Student: The target is an ABM domain-containing protein from the Sinorhizobium/Ensifer group.

Target sequence: MSEIERAASQPLYRVNKFAVPPEARDEFLDLVAKTFAVVRSQEGYVREWILEQNAGPGVFNFVTMIEFASEEVAPRIVSALAALDRELRLDREAMMGRLNIRTDFGSYKRLESLV

Starting nanobody sequence: QVQLQESGGGLVQPGGSLRLSCAASGFTVSNYLMNWVRQAPGEGREWVSSIFPRSGSTYYADSVKGRFTIARDNVKNTLYLLMDSLKSDDTAVYYCARARISWSKFKLIYDSWGQGTQVTVSS

A model of the two together, with the target as the first chain:
Amino acid sequence: MSEIERAASQPLYRVNKFAVPPEARDEFLDLVAKTFAVVRSQEGYVREWILEQNAGPGVFNFVTMIEFASEEVAPRIVSALAALDRELRLDREAMMGRLNIRTDFGSYKRLESLV
Amino acid sequence: QVQLQESGGGLVQPGGSLRLSCAASGFTVSNYLMNWVRQAPGEGREWVSSIFPRSGSTYYADSVKGRFTIARDNVKNTLYLLMDSLKSDDTAVYYCARARISWSKFKLIYDSWGQGTQVTVSS
């Protein structure tokens, strides 16, 4: 119980990585902008990072990270994004496939300490 | 074996109030993420509100925040939606639903639904 209660009170991080071809850049960033406009309006949003690769051999040239106050905001966030996708008539998986964008999506918790 | 049964819908004038109930059997409501979801004619389903297991933290869609209240009664094993200041846009079938969060897909997975109760707000 106490580990679950701690998890509920800890920040939740969504980290999404994208390998975006040059020709898909504008359409991809347009979707990112619309997505983050919705996310920022939600209670429990804390901050975000939208990063573009500047150098190195890494596969992913874009990374987005969002900090939420706790995992308990997830139903609201998930539902708001579903509503956006309905409005845009958007299937995100189909779009990523059409634009040849590779993805790696995850949810993370902060490590409290490293020994 | 898991069952959810909504009641309390009806016809109401704008500005009116209603209390929806959802009687649950086969599980304890306070142990699960419980939700209200609504569907207007010809529209997709719209998440309305959630109450979290154990903690009882509550969350609302922007369209209903400040007007609707989700609650549960653990003795009666019943979920409620108290609706105030009703508008014509609130006209829909309201469903009680049990869910889990799929962290790998970052989605709500609704594993049990009630039959729905009609709420109609007309002037």

Tutor: All structures and binding outcomes here are computed predictions, not laboratory measurements.

Student: Numbering each chain sequentially, what happens to binding with the nanobody mutation Y59D?

Tutor: It likely goes up, and this candidate becomes the reference for further mutations. In CDR2, Y59 hydrogen-bonds to target E72 and rests against E72 and V73. D59 instead forms a salt bridge with target R76, as does binder D62. A short polar side chain may suit this charged stretch of helix better than a ring.

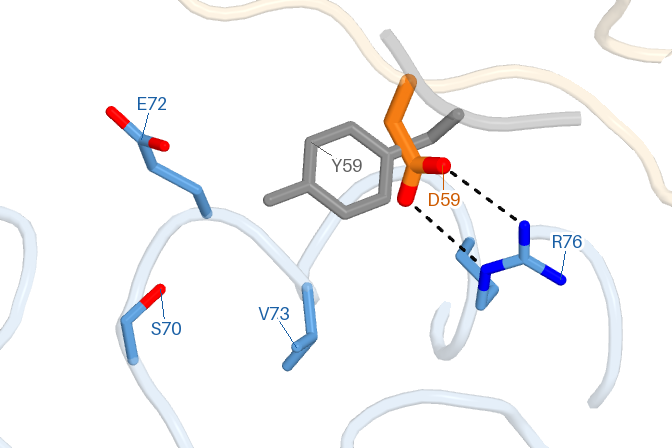
Y59D is shown near target E72, V73 and R76, with the old side chain gray, the new one orange and target residues blue. Each close-up shows one of several predicted models, with close polar atoms joined by dashes; the description keeps to bonds found in a majority of the models.

Student: Should S55L+K107M+L108Y be considered a gain-of-binding candidate?

Tutor: No, it is predicted to lose heavily, with no reliable placement on the target. In the reference, binder S55 and K107 only graze the surface, while L108 in CDR3 sits against target P75. Tyrosine might crowd that proline, but any of the three mutations could be responsible.

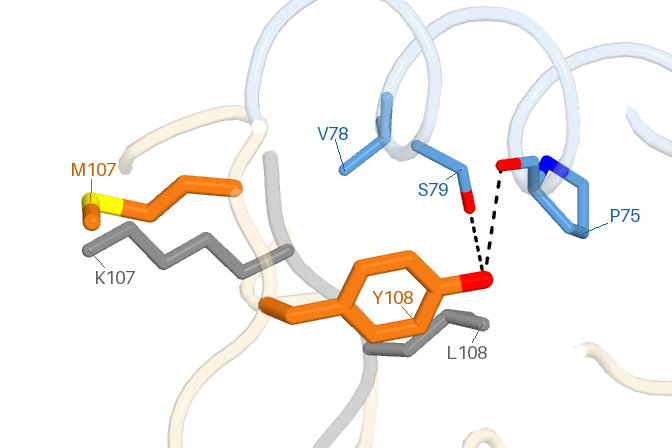
L108Y and K107M are shown near target P75, V78 and S79.

Student: Does binding rise after L33E?

Tutor: No, predicted binding falls sharply, and no dependable complex emerges. L33 in CDR1 only brushes target P75, so lost contact explains little. More likely, a charge is costly beside the nonpolar proline ring.

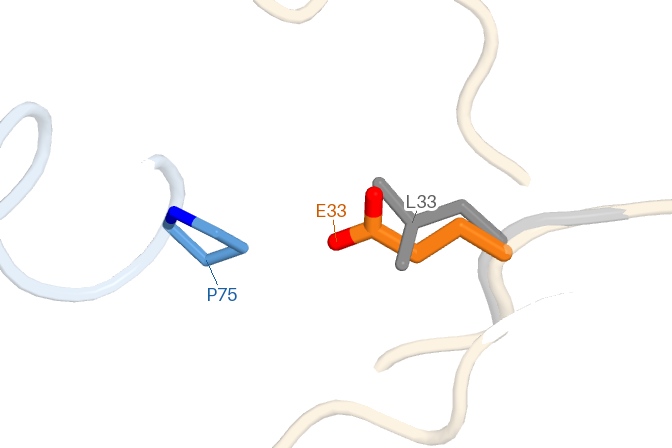
L33E is overlaid on the reference pose beside target P75.

Student: Could F52M+D59Y boost affinity?

Tutor: No, it likely reduces it greatly. M52 keeps the phenylalanine's contacts with target E72 and P75. Y59 touches target R76 but cannot form the salt bridge, and binder K65 loses its bridge to target E43. Those losses may contribute, as may replacing a rigid ring with a flexible chain.

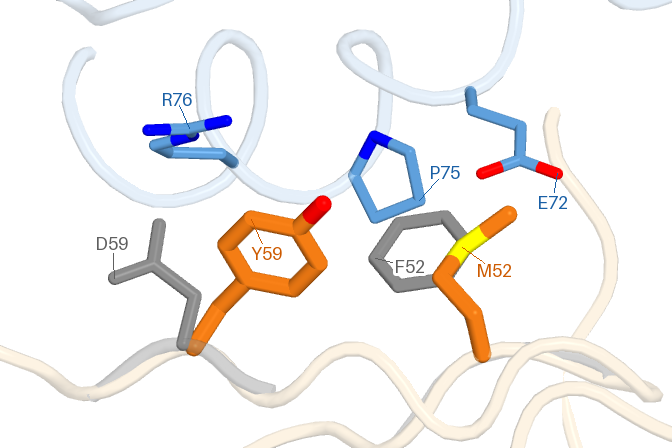
D59Y and F52M appear near target E72, P75 and R76, with the reference overlaid on the new pose.

Student: What happens to binding with L33Y+S50D+L108F?

Tutor: It likely drops steeply, and the binding geometry is uncertain. Binder L33, S50 and L108 all border target P75. Two added rings and a charge may be more than that small space accepts.

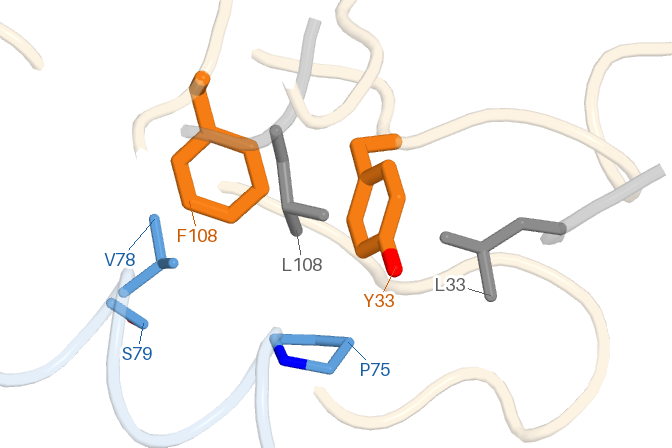
L108F and L33Y are shown near target P75, V78 and S79.

Student: Does F52V+L108I count as a gain?

Tutor: No, it loses predicted binding. Both original residues press on target P75, whereas V52 only skims E72 and P75, and I108 skims target S79. The nanobody shifts, and its framework W47 loses contact with target P75, R76 and S79. New contacts from binder L33 and I101 apparently do not compensate.

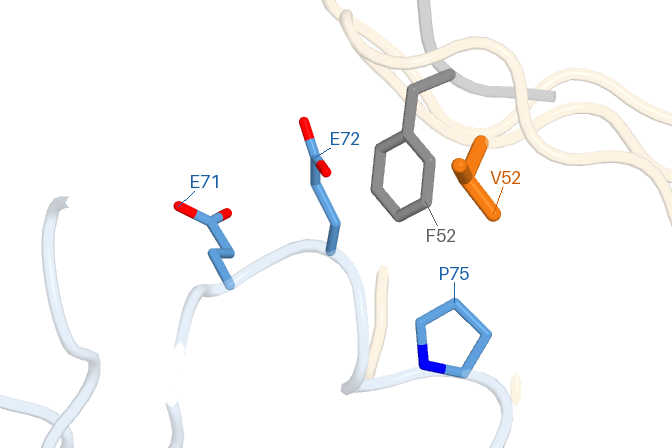
F52V is shown near target E71, E72 and P75.

Student: Does binding rise after R54Y+S57R+K107R?

Tutor: No, it is expected to fall. Binder S57 hydrogen-bonds to target E72, while R57 brings a positive charge near target R76, probably causing repulsion. Binder Y54 and R107 make only glancing contacts. Again the nanobody shifts and its W47 leaves the helix.

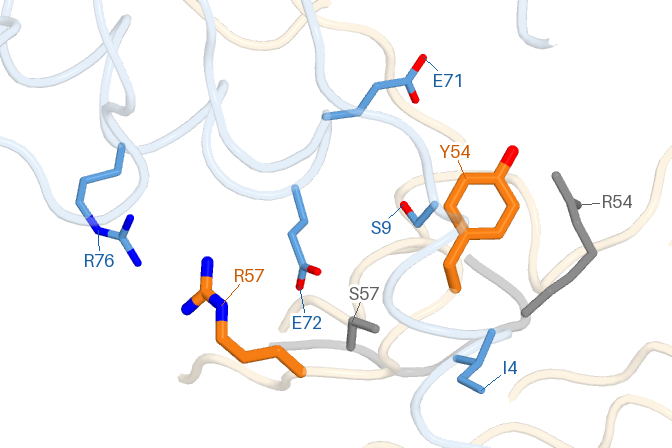
S57R and R54Y are shown near target E71, E72 and R76.

Student: Could F52L+I101T strengthen binding?

Tutor: No, it likely weakens it severely, leaving no trustworthy arrangement. In the reference, F52 covers target E72 and P75, and I101 meets target A74. Both mutations remove nonpolar surface, a plausible cause, though their effects cannot be separated.

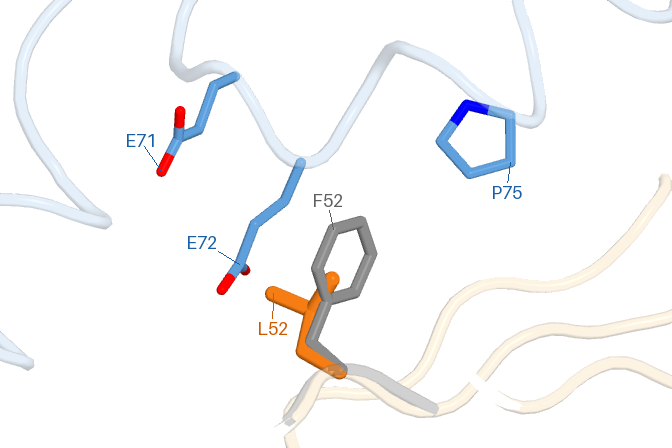
F52L is overlaid on the reference pose near target E71, E72 and P75.

Student: What happens with L108I alone?

Tutor: Binding likely goes down. Isoleucine keeps the leucine's contact with target P75 and also reaches V78, so the contacts do not explain the loss. Branching nearer the backbone may fit less comfortably.

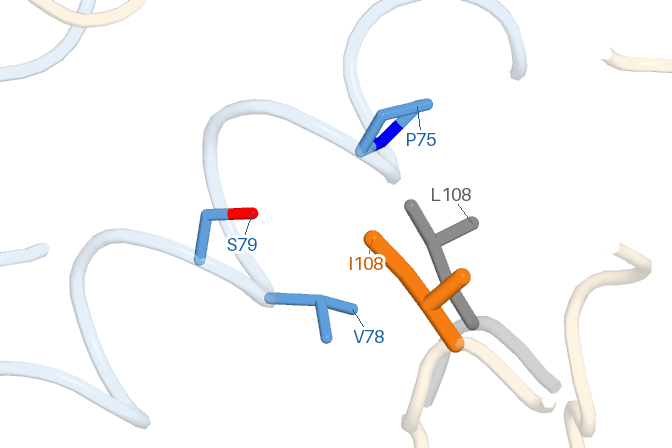
L108I is shown near target P75, V78 and S79.

Student: Should L108V be considered a gain?

Tutor: No, a large loss is predicted, without a convincing bound position. Valine branches like isoleucine but is shorter. Together, these single mutations suggest that leucine's shape and reach both matter against target P75.

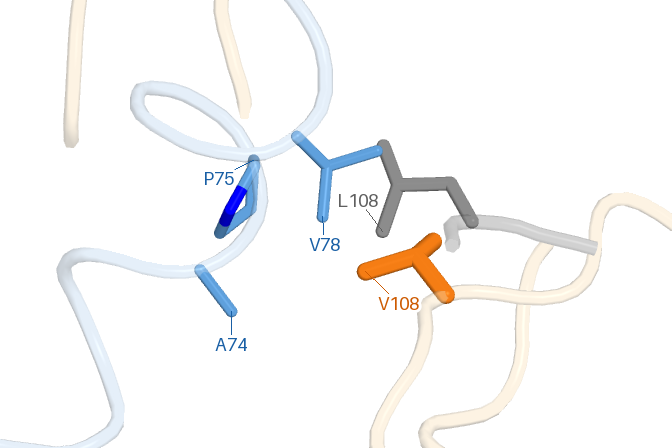
L108V is overlaid on the reference pose near target A74, P75 and V78.

Student: Does binding rise after F52W+S57A?

Tutor: Yes, it is predicted to rise, and both mutations join Y59D in the reference. W52 keeps target E72 and P75 and extends to E71. A57 gives up the serine's hydrogen bond but still touches E72. Binder L33, F106 and L108 also settle against target P75, L81 and V78, respectively. The broader ring may improve the fit, though neither mutation is seen alone.

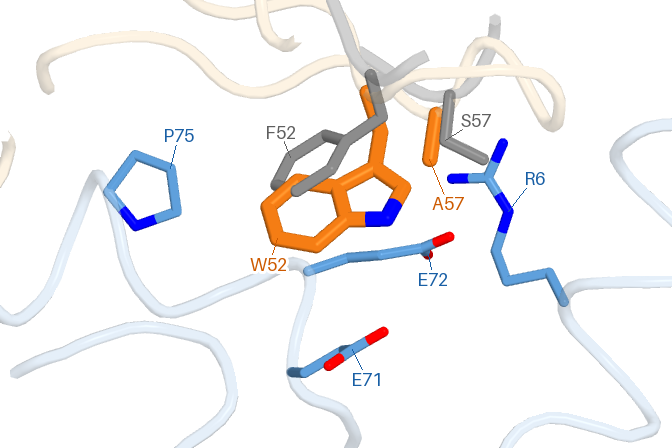
F52W and S57A are shown near target E71, E72 and P75.

Student: Could R54S+F106N+L108R boost affinity?

Tutor: No, it likely cuts it drastically, and the complex is poorly defined. Binder R54 has no lasting contact, but F106 lies against target R14, I77, V78 and L81, and L108 against target P75 and V78. Polar or charged replacements probably suit this largely hydrophobic patch badly.

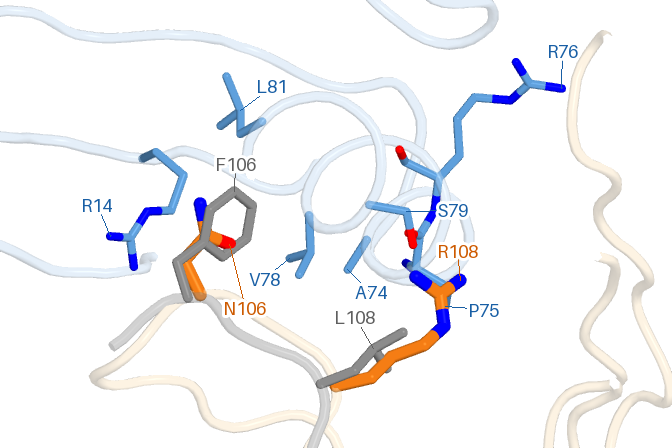
F106N and L108R are overlaid on the reference pose near target R14, P75, V78 and L81.

Student: What happens to binding with W52Y+D59Y?

Tutor: It likely falls a long way, with no credible docking. Y52 offers a smaller ring to target E71, E72 and P75, while Y59 puts bulk where aspartate pairs with target R76. Undoing the earlier favorable mutation probably contributes.

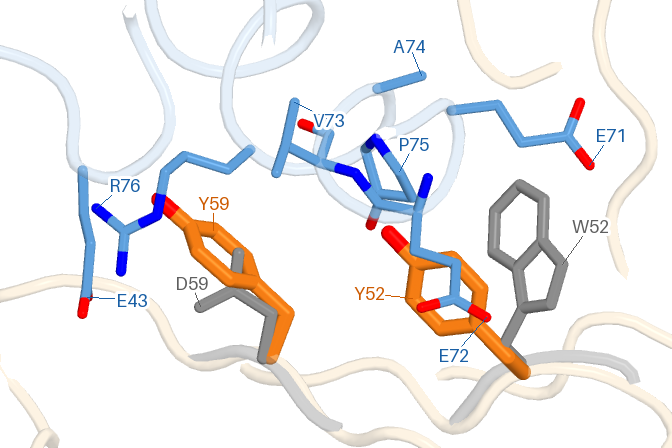
W52Y and D59Y are overlaid on the reference pose near target E71, E72, P75 and R76.

Student: Is I101N a gain-of-binding mutation?

Tutor: No, modelled binding is far weaker, and the nanobody cannot be placed reliably. Its I101 only lightly touches target A74 and P75 in the reference, so contacts hardly explain the size of the loss. An amide may be costly to shield from water there.

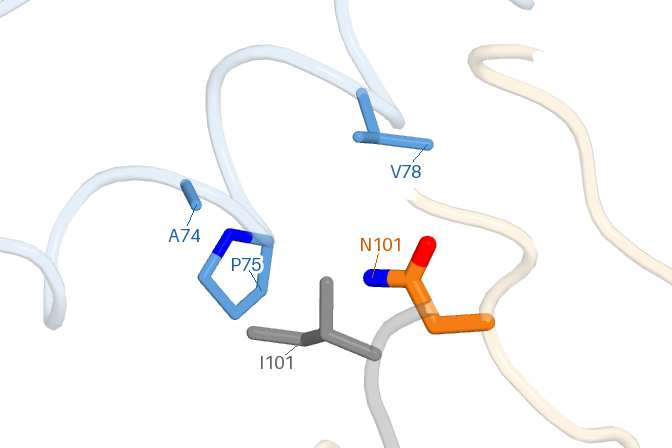
I101N is shown near target A74, P75 and V78.

Student: Does binding rise after W52Y+F106W+K107M?

Tutor: No, it is predicted to plunge, leaving the new contacts uncertain. The ring over target P75 shrinks, while the one against target I77, V78 and L81 grows, and either could spoil the fit. Binder K107 has only a faint contact with target V78 to lose.

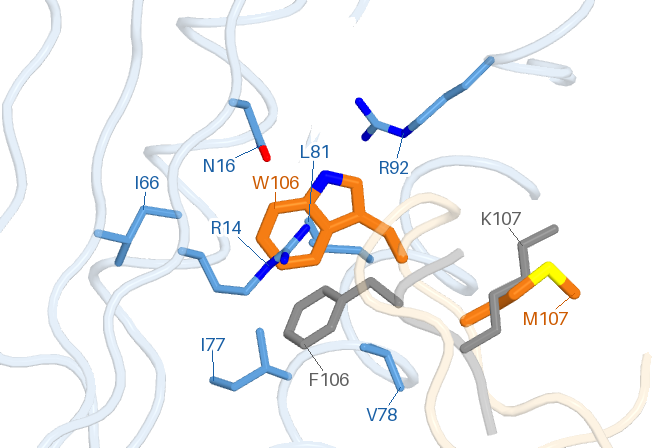
F106W and K107M are shown near target R14, I77, V78 and L81.

Student: Could G56Q+F106P+L108R improve binding?

Tutor: No, it likely reduces it greatly, and no clear binding mode appears. Proline removes the aromatic ring at binder 106 and may distort CDR3, while arginine brings charge toward target P75 and V78. Binder G56 makes no stable contact, though replacing glycine could strain its loop.

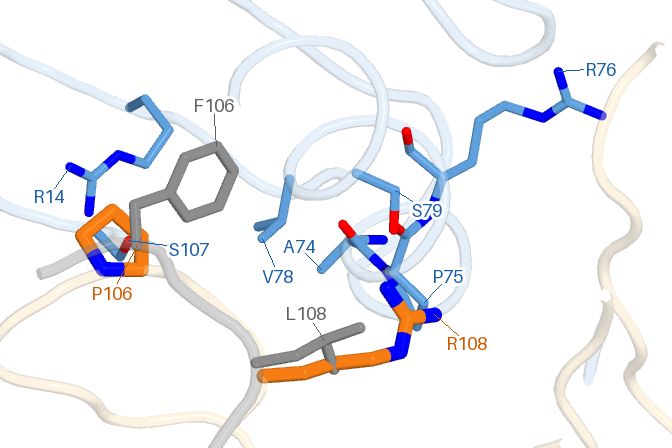
F106P and L108R are overlaid on the reference pose near target R14, P75 and V78.

Student: What happens with A57K+F106Q?

Tutor: Binding likely drops sharply. K57 adds a salt bridge to target E72, but Q106 only grazes target R14, N16, V78 and F105, giving up I77 and L81. The lost hydrophobic packing probably outweighs the new charge pair.

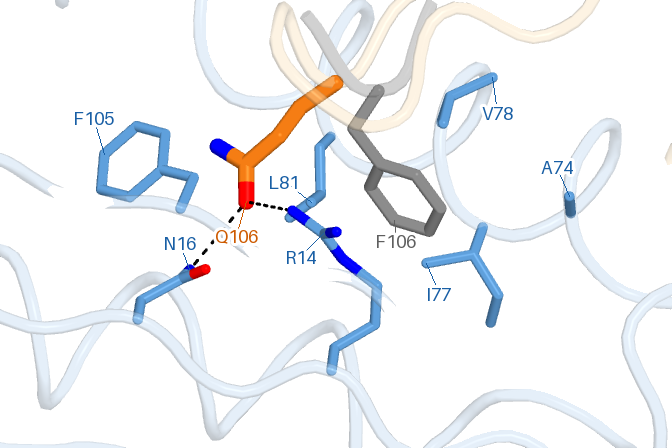
F106Q is shown near target R14, I77, V78 and L81.

Student: Should D59N+A99S+S102D be considered a gain?

Tutor: Yes, it gains predicted binding and becomes the reference. N59 stays against target R76, trading the salt bridge for a hydrogen bond to the backbone of target E72, so a charge seems unnecessary here. Binder positions 99 and 102 make no persistent contact before or after, but might influence CDR3's shape: K105 gains a salt bridge to target E93, while W103 loses contact with target S107. No single mutation can take the credit.

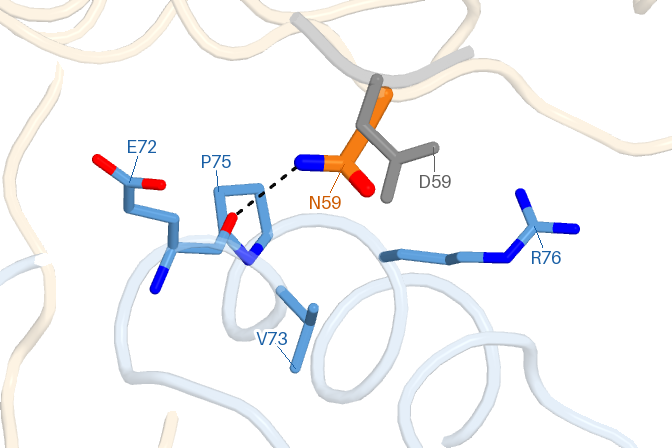
D59N is shown near target E72, V73, P75 and R76.

Student: Which design is best overall?

Tutor: That one, carrying F52W+S57A+Y59N+A99S+S102D relative to the start. It is predicted to bind far better than the starting nanobody, with a confidently modelled interface.

Final sequence: QVQLQESGGGLVQPGGSLRLSCAASGFTVSNYLMNWVRQAPGEGREWVSSIWPRSGATNYADSVKGRFTIARDNVKNTLYLLMDSLKSDDTAVYYCARSRIDWSKFKLIYDSWGQGTQVTVSS

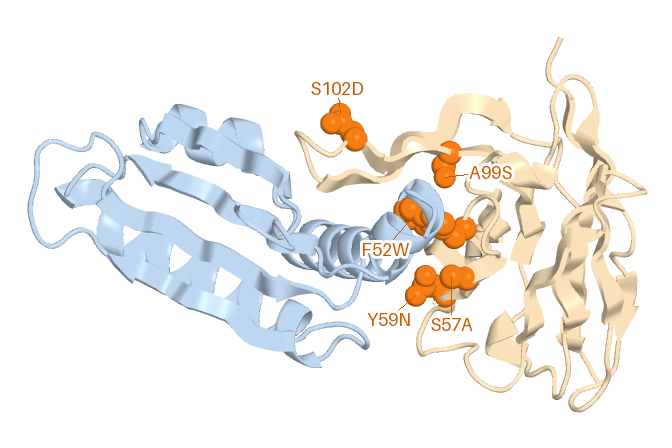
The final complex shows the target in pale blue and the binder in pale orange, with side chains that differ from the start as orange spheres.

Student: What does this target want from a binder?

Tutor: The predictions favor close nonpolar packing around target P75, supplied by binder L33, W47, W52, I101 and L108 alongside the small S50. Leucine is preferred over isoleucine or valine at 108, and tryptophan at 52 does well together with alanine at 57. Binder F106 covers the target's I77, V78 and L81 patch, and binder W103 meets target L12, E71 and A74.

Around this core, they favor a short polar residue at binder 59, facing target E72 and R76. The best model also has binder S55 hydrogen-bonding to target E72, and binder K65 and K105 pairing with target E43 and E93.

They disfavor glutamate at binder 33 and asparagine at 101, even though the original contacts look light. Every candidate that shrinks the side chain at 52, restores tyrosine at 59, or replaces F106 or L108 is also predicted to bind worse, although most of those carry several mutations at once.